# Nanobody swaps against a Pseudomonadaceae MmgE/PrpD family protein

The target is an MmgE/PrpD family protein from Pseudomonadaceae.

Target sequence: MQFDPNTAIVKAVELTTAHLTKPDMQLLQSLADQYAASSVPPTVMAHLYGAVIAIGALTVEAIKAAGCSSQLGAILDGCLRDGEVMYLAFDSTGPFVEGLEEFDW

Starting nanobody, numbered sequentially: QVQLAESGGGLVQAGGSLRLSCAASGRTSSLFVMGWFRQAPGKERDFVAGILVDLGDTYYADSVKGRFTITRDNYKNTLYLQMDSLKPEDTAVYYCKGFYYDDDYYGLDDVWGQGTLVTVSS

Predicted complex (target, then binder):
């Protein structure tokens, strides 16, 4: 029996880390570290060159309450408003999106 | 379950200082993220400052950087907001918000305090 990946596909958005401010990336990294130090199932995971966020209303609210930039807040709101996006990934090699500000850090 | 209660609001002249407190009670060891928000008359609630409870990292809205300081006393389970160099624009009801993990349902949940009024006169 062969595995067919189309039976288990979910929707994800991938963006360049250039759309994050330096404080945004630091916030996501610190929040991921806090998850890793706890028994709480993680919804924010990060590494040196990126992060992955499992999209859900409370996770988005928690990132905003921790003080994310207005641009990260707007990206998260867009993912949440879509209703089908399961994951938002930021990667240093990720795609650029026209209309979003780019940060150099 | 977690309950939050704010205190320390009042009337102060511009250039003055206040310290707000947010006492947490209940299952406070499950608190994960806490923050301060404010709502000026006729406006929505805006982020002021946030803290990651376990690691202690802090974040601020641009409008308050350098003037406000968020801290937490782990022994008292109390979140503080030290507000210095106050301006009339800082007049608002200030709310404490907490996010905590609910072991019974394996999920995050949130809670607001009832708010405390800060009035800054010119």
């Amino acid at each position: 029996m062969q595995f067919d990946p189309n039976t288990a596909i979910v929707k994800a958005v991938e963006l360049t880390t250039a759309h994050l401010t330096k404080p945004d990336m630091q916030l996501l990294q610190s929040l991921a570290d806090q998850y890793a130090a706890s028994s709480v199932p993680p919804t924010v995971m990060a590494h040196l060159y990126g992060a992955v966020i499992a999209i859900g209303a409370l996770t988005v609210e928690a990132i905003k309450a921790a003080g994310c930039s207005s641009q990260l807040g707007a990206i998260l709101d867009g993912c949440l408003r879509d209703g089908e996006v399961m994951y938002l990934a930021f990667d240093s090699t990720g795609p650029f999106v026209e209309g979003l500000e780019e940060f150099d850090w | 379950q977690v309950q939050l209660a704010e205190s320390g609001g009042g009337l102060v002249q511009a250039g003055g200082s206040l310290r707000l407190s947010c006492a947490a009670s209940g299952r406070t060891s499950s608190l994960f993220v806490m923050g301060w928000f404010r709502q000026a008359p006729g406006k929505e609630r805006d982020f002021v400052a946030g803290i990651l409870v376990d690691l202690g990292d802090t974040y601020y809205a641009d409008s308050v950087k350098g003037r406000f300081t968020i801290t937490r006393d782990n022994y008292k389970n109390t979140l503080y907001l030290q507000m210095d160099s106050l301006k009339p624009e800082d007049t608002a009801v200030y709310y404490c918000k907490g996010f905590y993990y609910d072991d019974d349902y394996y999920g995050l949940d949130d809670v607001w305090g009832q708010g405390t009024l800060v009035t800054v006169s010119s």

Every structure here, and every gain, loss or tie, is computed rather than measured.

## L52F and D54I

The first mutant changes the binder's CDR2: L to F at position 52 and D to I at 54. The starting design has no reliable pose, so neither has known contacts. The pair is predicted to yield a looser binder. The mutant can't be placed confidently either, leaving the cause open.

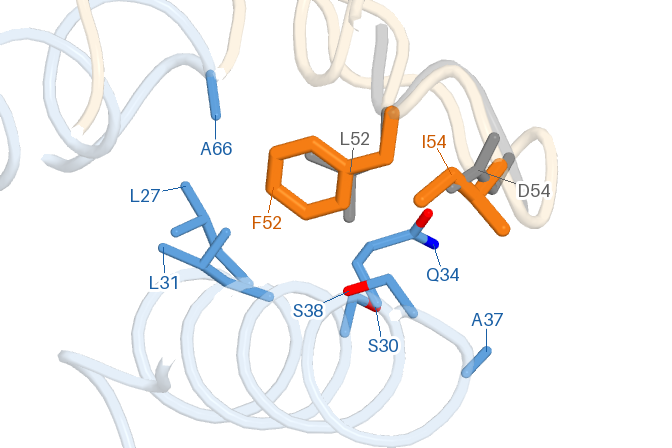
L52F and D54I near target L27, S30, L31 and Q34, with old side chains gray, new ones orange and target residues blue. Only one of the repeated predictions is pictured each time, with dashes for its possible hydrogen bonds; only those that persist from model to model count as bonds in the text.

## G50L and Y101T

Next come G to L at position 50 (CDR2) and Y to T at 101 (CDR3), again without known contacts. Against the start, this mutant is modelled to bind more weakly. Its pose remains uncertain, and neither swap can be singled out.

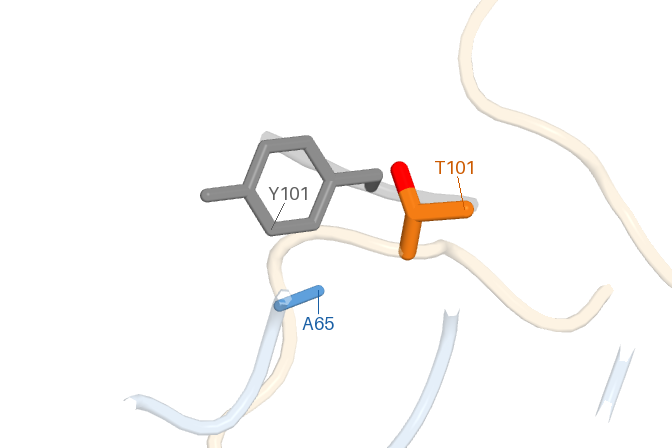
Y101T near target A65, with the old binder laid onto the new pose.

## Y101L

Now the same tyrosine changes alone, Y to L at position 101. The swap appears favorable to predicted binding, and this becomes the current lead. A credible pose emerges, with L101 against target Y35 and V40. A smaller, nonpolar side chain probably suits that hydrophobic patch.

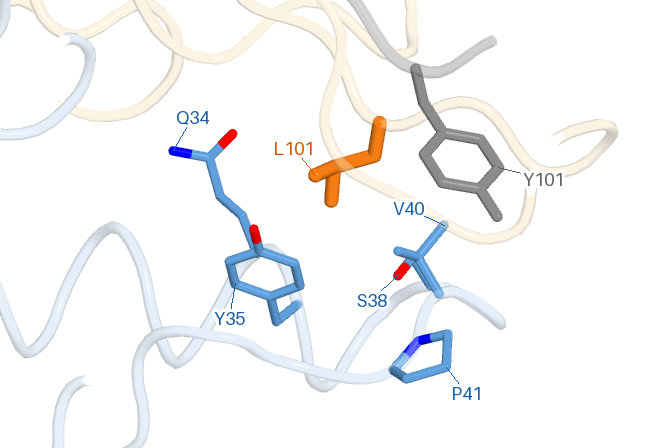
Y101L with target Y35, V40 and their neighbors.

## V33F and L108E

This mutant combines V to F at position 33 (CDR1) with L to E at 108 (CDR3). V33 rests on target A65 and A66, and L108 on target L58. Together they sharply weaken computed binding, and the pose becomes unreliable. Crowding the alanines or putting a charge against leucine could each be responsible.

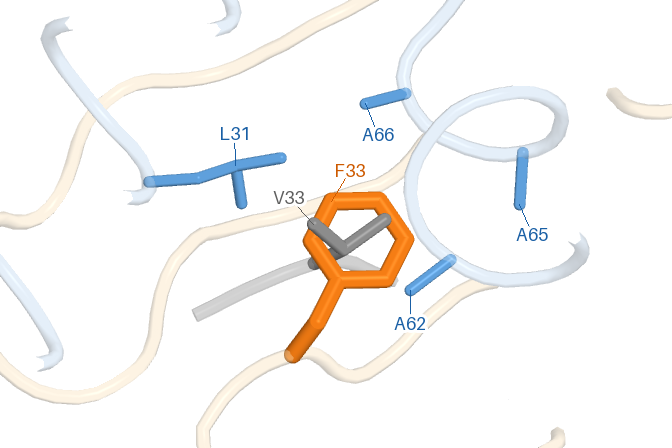
V33F beside target L31, A62, A65 and A66.

## D54G and L55S

The swaps are D to G at position 54 and L to S at 55, which contact target Q34 and S30 respectively. We'd expect stronger binding than the current lead's, so both carry forward. G54 hydrogen-bonds to Q34 through its backbone, while S55 only grazes S30. Glycine may let the loop settle closer, though the serine could contribute too.

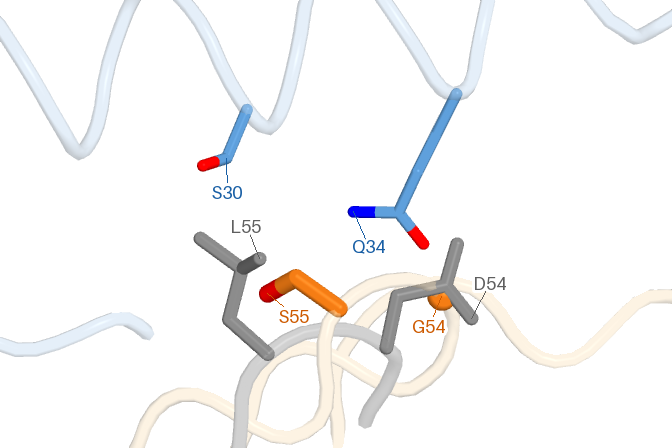
D54G and L55S with target S30 and Q34.

## L52I

Here it's L to I at position 52, where leucine packs against target L31. The predicted outcome is a gain in binding, making this the current lead. I52 keeps L31 and adds target L27, S30 and A66. The two residues are isomers, so shape is the likely reason: isoleucine's branching seems to fit between these helices better.

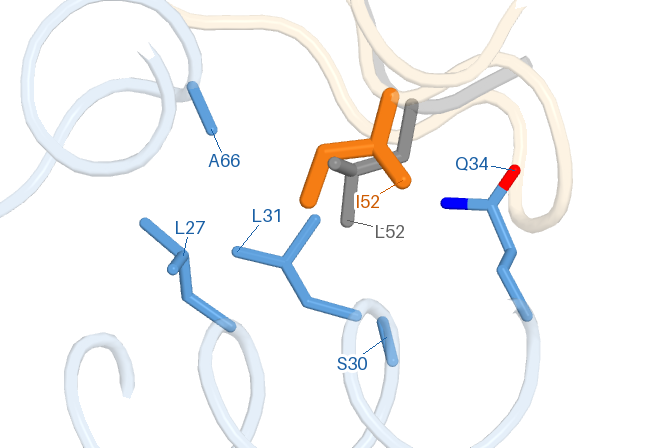
L52I among target L27, S30, L31 and A66.

## Y59L

Binder Y59 in CDR2 lies against target A66 and G67. Swapping Y to L at position 59 yields a looser binder in the model. Leucine touches the same residues, so the contacts alone don't explain it. A flat ring may cover this small-residue surface better.

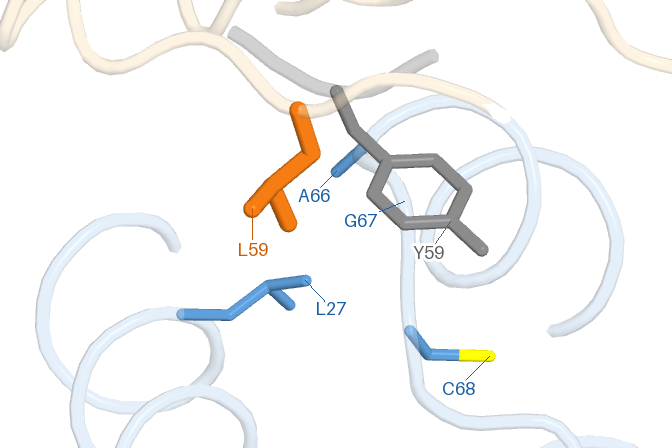
Y59L near target L27, A66 and G67.

## F99D

Next is F to D at position 99 in CDR3, where the ring packs against target L58, E61, A62 and A65. Compared with the current lead, the mutant is predicted to bind far more weakly. The pose changes, with D99 touching target G56 and L58 and hydrogen-bonding to T59 and the backbone of L58 and T59. These bonds apparently can't replace the ring's packing, and a carboxylate near E61 may disfavor the earlier pose.

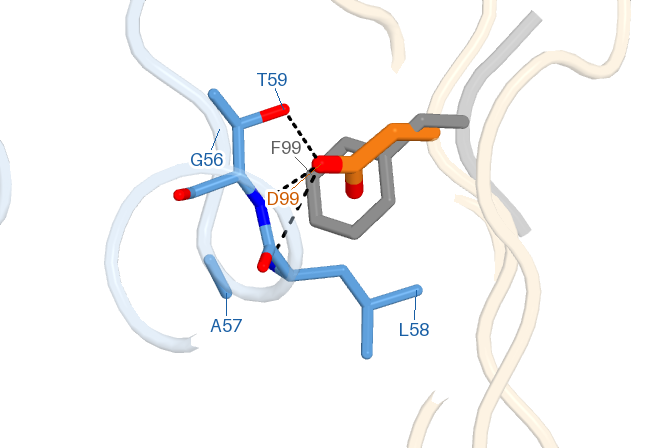
F99D near target G56, L58 and T59, with the old binder laid onto the new pose.

## G50W

Binder G50 only brushes target A65. G to W at position 50 looks highly unfavorable to computed binding, and no dependable pose remains. There is probably too little room for an indole, which would also fit the earlier loss with leucine in a double swap.

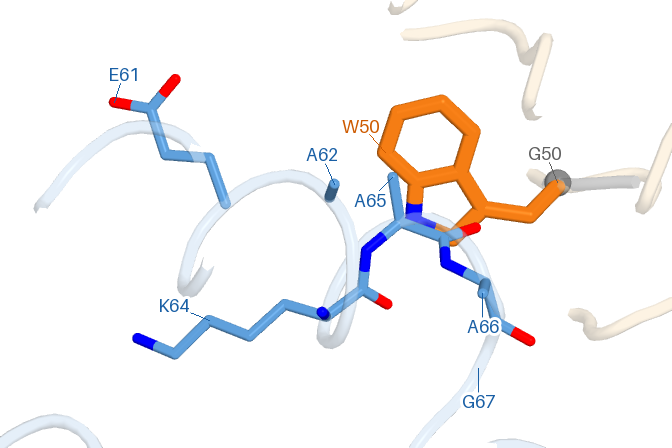
G50W near target A65 and A66, with the mutant laid onto the earlier pose.

## Y106F

Binder Y106 in CDR3 sits on target P41. Y to F at position 106 has essentially no predicted effect, and the lead keeps tyrosine. F106 rests on the same proline, suggesting that the hydroxyl adds little.

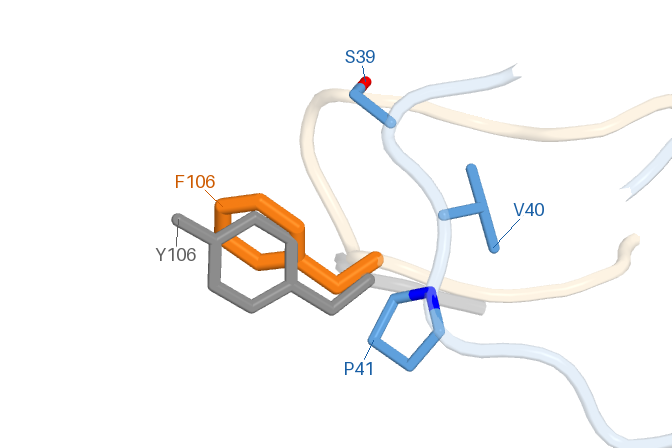
Y106F beside target S39, V40 and P41.

## L101I and D103E

This mutant has L to I at position 101 and D to E at 103. L101 touches target Y35 and V40, and D103 hydrogen-bonds to target S39. We'd expect tighter binding, and the pair joins the current lead.

I101 keeps only V40, while E103 retains the S39 bond. Elsewhere, binder F47 gains target A66, and binder Y59 gains target P23 and a hydrogen bond to the L27 backbone. The benefit may come from the whole nanobody reseating, but neither swap can be credited alone.

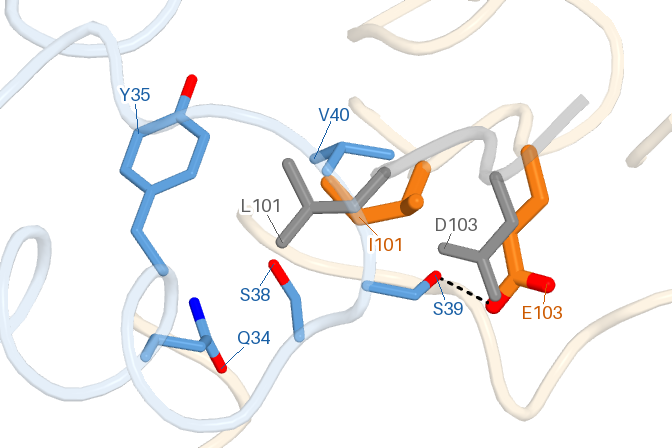
L101I and D103E with target Y35, S39 and V40.

## I52L and G54L

Now it's I to L at position 52 and G to L at 54. I52 touches target L27, S30, L31 and A66, and G54 has its backbone bond to Q34. The modelled outcome is a large loss of binding.

L52 reaches only S30 and L31. L54 keeps the bond and packs on Q34, which also gains a backbone bond from binder V53. However, binder Y59 loses target P23 and binder E103 loses target S39. Undoing the helpful isoleucine probably explains some of this, while L54's share is unknown.

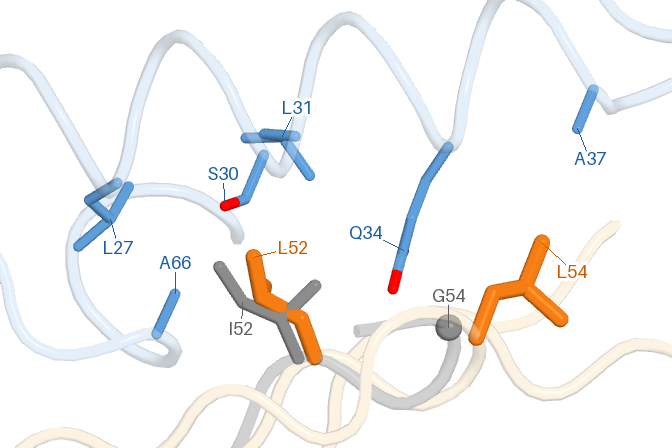
I52L and G54L with target L27, S30, L31, Q34 and A66.

## V33P

The valine against target A65 and A66 changes alone, V to P at position 33. This is predicted to yield a much looser binder, with no trustworthy pose. Proline lacks a backbone NH and restricts the chain, so it may distort the end of CDR1 as well as disturb valine's packing.

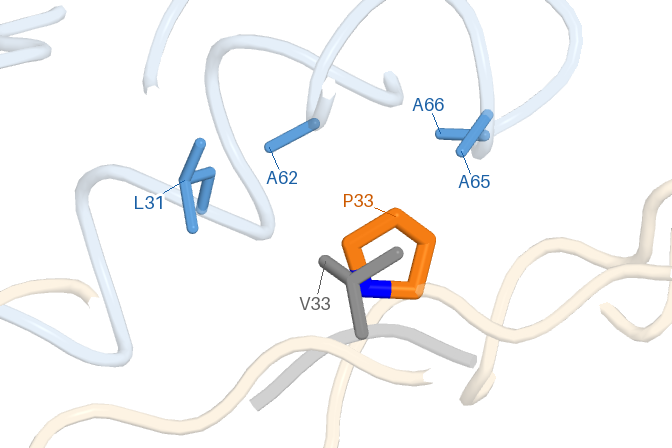
V33P near target L31, A62, A65 and A66.

## I51E

Binder I51 makes only marginal contact with target A66. With I to E at position 51, the mutant is computed to bind more weakly than the current lead. E51 has no consistent target contact. This position usually faces a nanobody's core, so the charge may unsettle CDR2 from within.

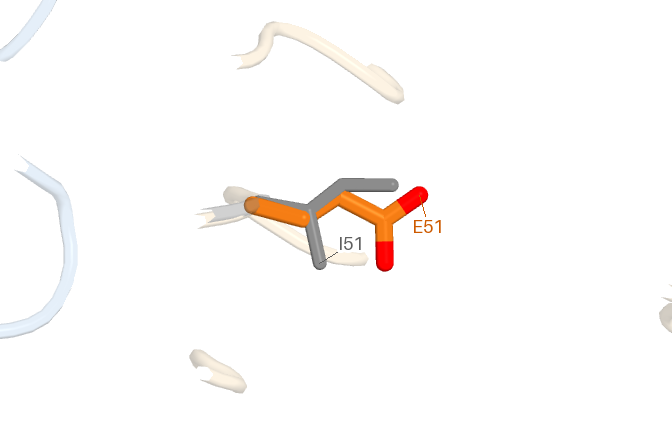
I51E, with no target residue close enough to draw.

## I101Y

Binder I101 packs against target V40. I to Y at position 101 appears unfavorable to predicted binding. The restored tyrosine touches target Y35, S38 and V40, but binder F32 loses its packing on Q34 and Y35 and meets A62 instead. The larger ring seems to win its contacts at a neighbor's expense.

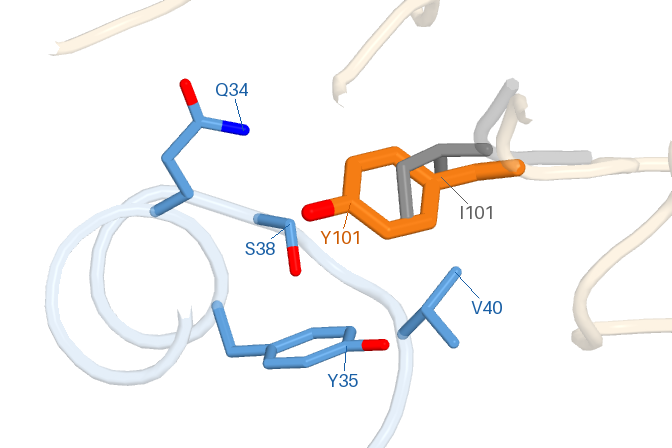
I101Y with target Q34, Y35, S38 and V40.

## I52T

The swap is I to T at position 52, the contact with target L27, S30, L31 and A66. It greatly weakens modelled binding, and T52 merely skims A66. Binder F99 picks up target L58 and binder I101 picks up Q34 and Y35. Meanwhile, binder F32 loses Y35 and its Q34 backbone bond, and binder F37 loses A65. Threonine branches like isoleucine, so length and hydrophobicity probably matter too.

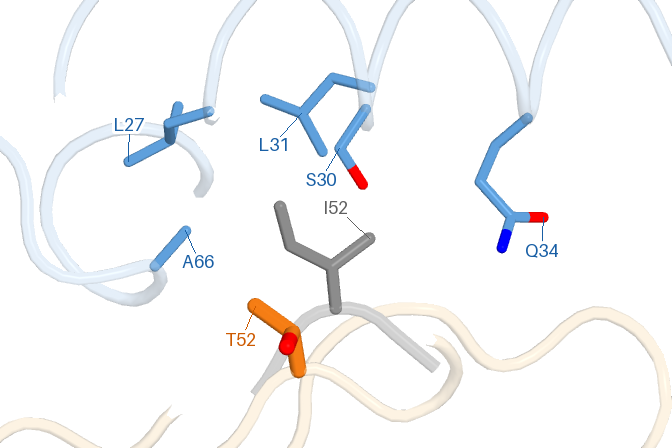
I52T among target L27, S30, L31 and A66.

## V53S

Binder V53 lightly touches target Q34. For V to S at position 53, we'd expect far weaker binding than the current lead's. S53 touches Q34 just as lightly, and binder I52 gains contact with it, so the contacts don't explain the drop. Valine may help hold the loop's shape.

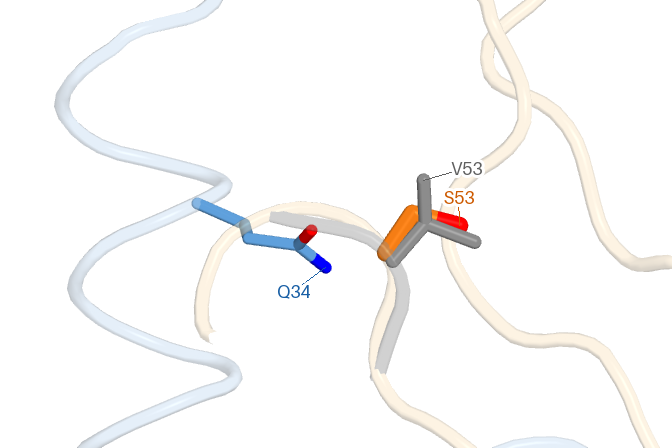
V53S beside target Q34.

## What the predictions favor

The best design is the L101I and D103E mutant, which also carries L52I, D54G and L55S. It has a confidently modelled interface and far better predicted binding than the start.

Final sequence: QVQLAESGGGLVQAGGSLRLSCAASGRTSSLFVMGWFRQAPGKERDFVAGIIVGSGDTYYADSVKGRFTITRDNYKNTLYLQMDSLKPEDTAVYYCKGFYIDEDYYGLDDVWGQGTLVTVSS

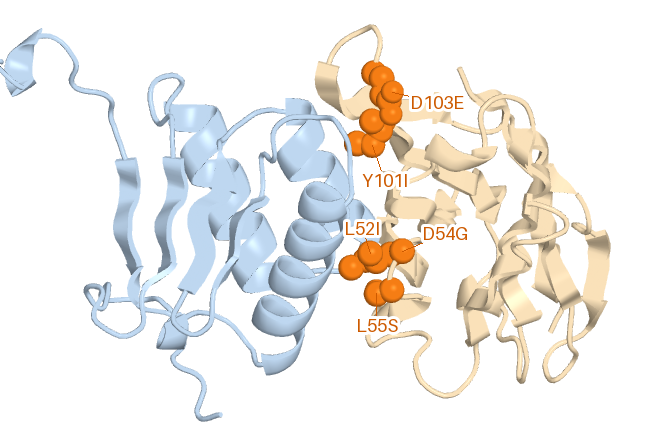
The final complex, with the target pale blue, the binder pale orange and changed side chains as orange spheres.

The predictions favor close nonpolar packing on the target's helices. Binder I52 fits among target L27, S30, L31 and A66. Around target A62 to G67, keep binder V33, the rings of Y59 and F99, and a tiny G50. Framework F37 and F47 also pack there, though neither is tested.

At target V40 and P41, the preference is for leucine or isoleucine at binder position 101 and tyrosine or phenylalanine at 106. Binder F32 covers target Q34 and Y35.

The modelled polar contacts include backbone bonds from binder F32 and G54 to target Q34. Binder D57 bonds to target S30 and binder E103 to target S39. Binder K97 forms a salt bridge with target E61, although binder D110 puts a like charge nearby.

Avoid bulk at binder position 50, proline at 33, tyrosine at 101, and the polar or charged replacements tried at 51, 52, 53 and 99. Extra contacts at one residue can cost contacts elsewhere, and a residue that hardly meets the target can still matter.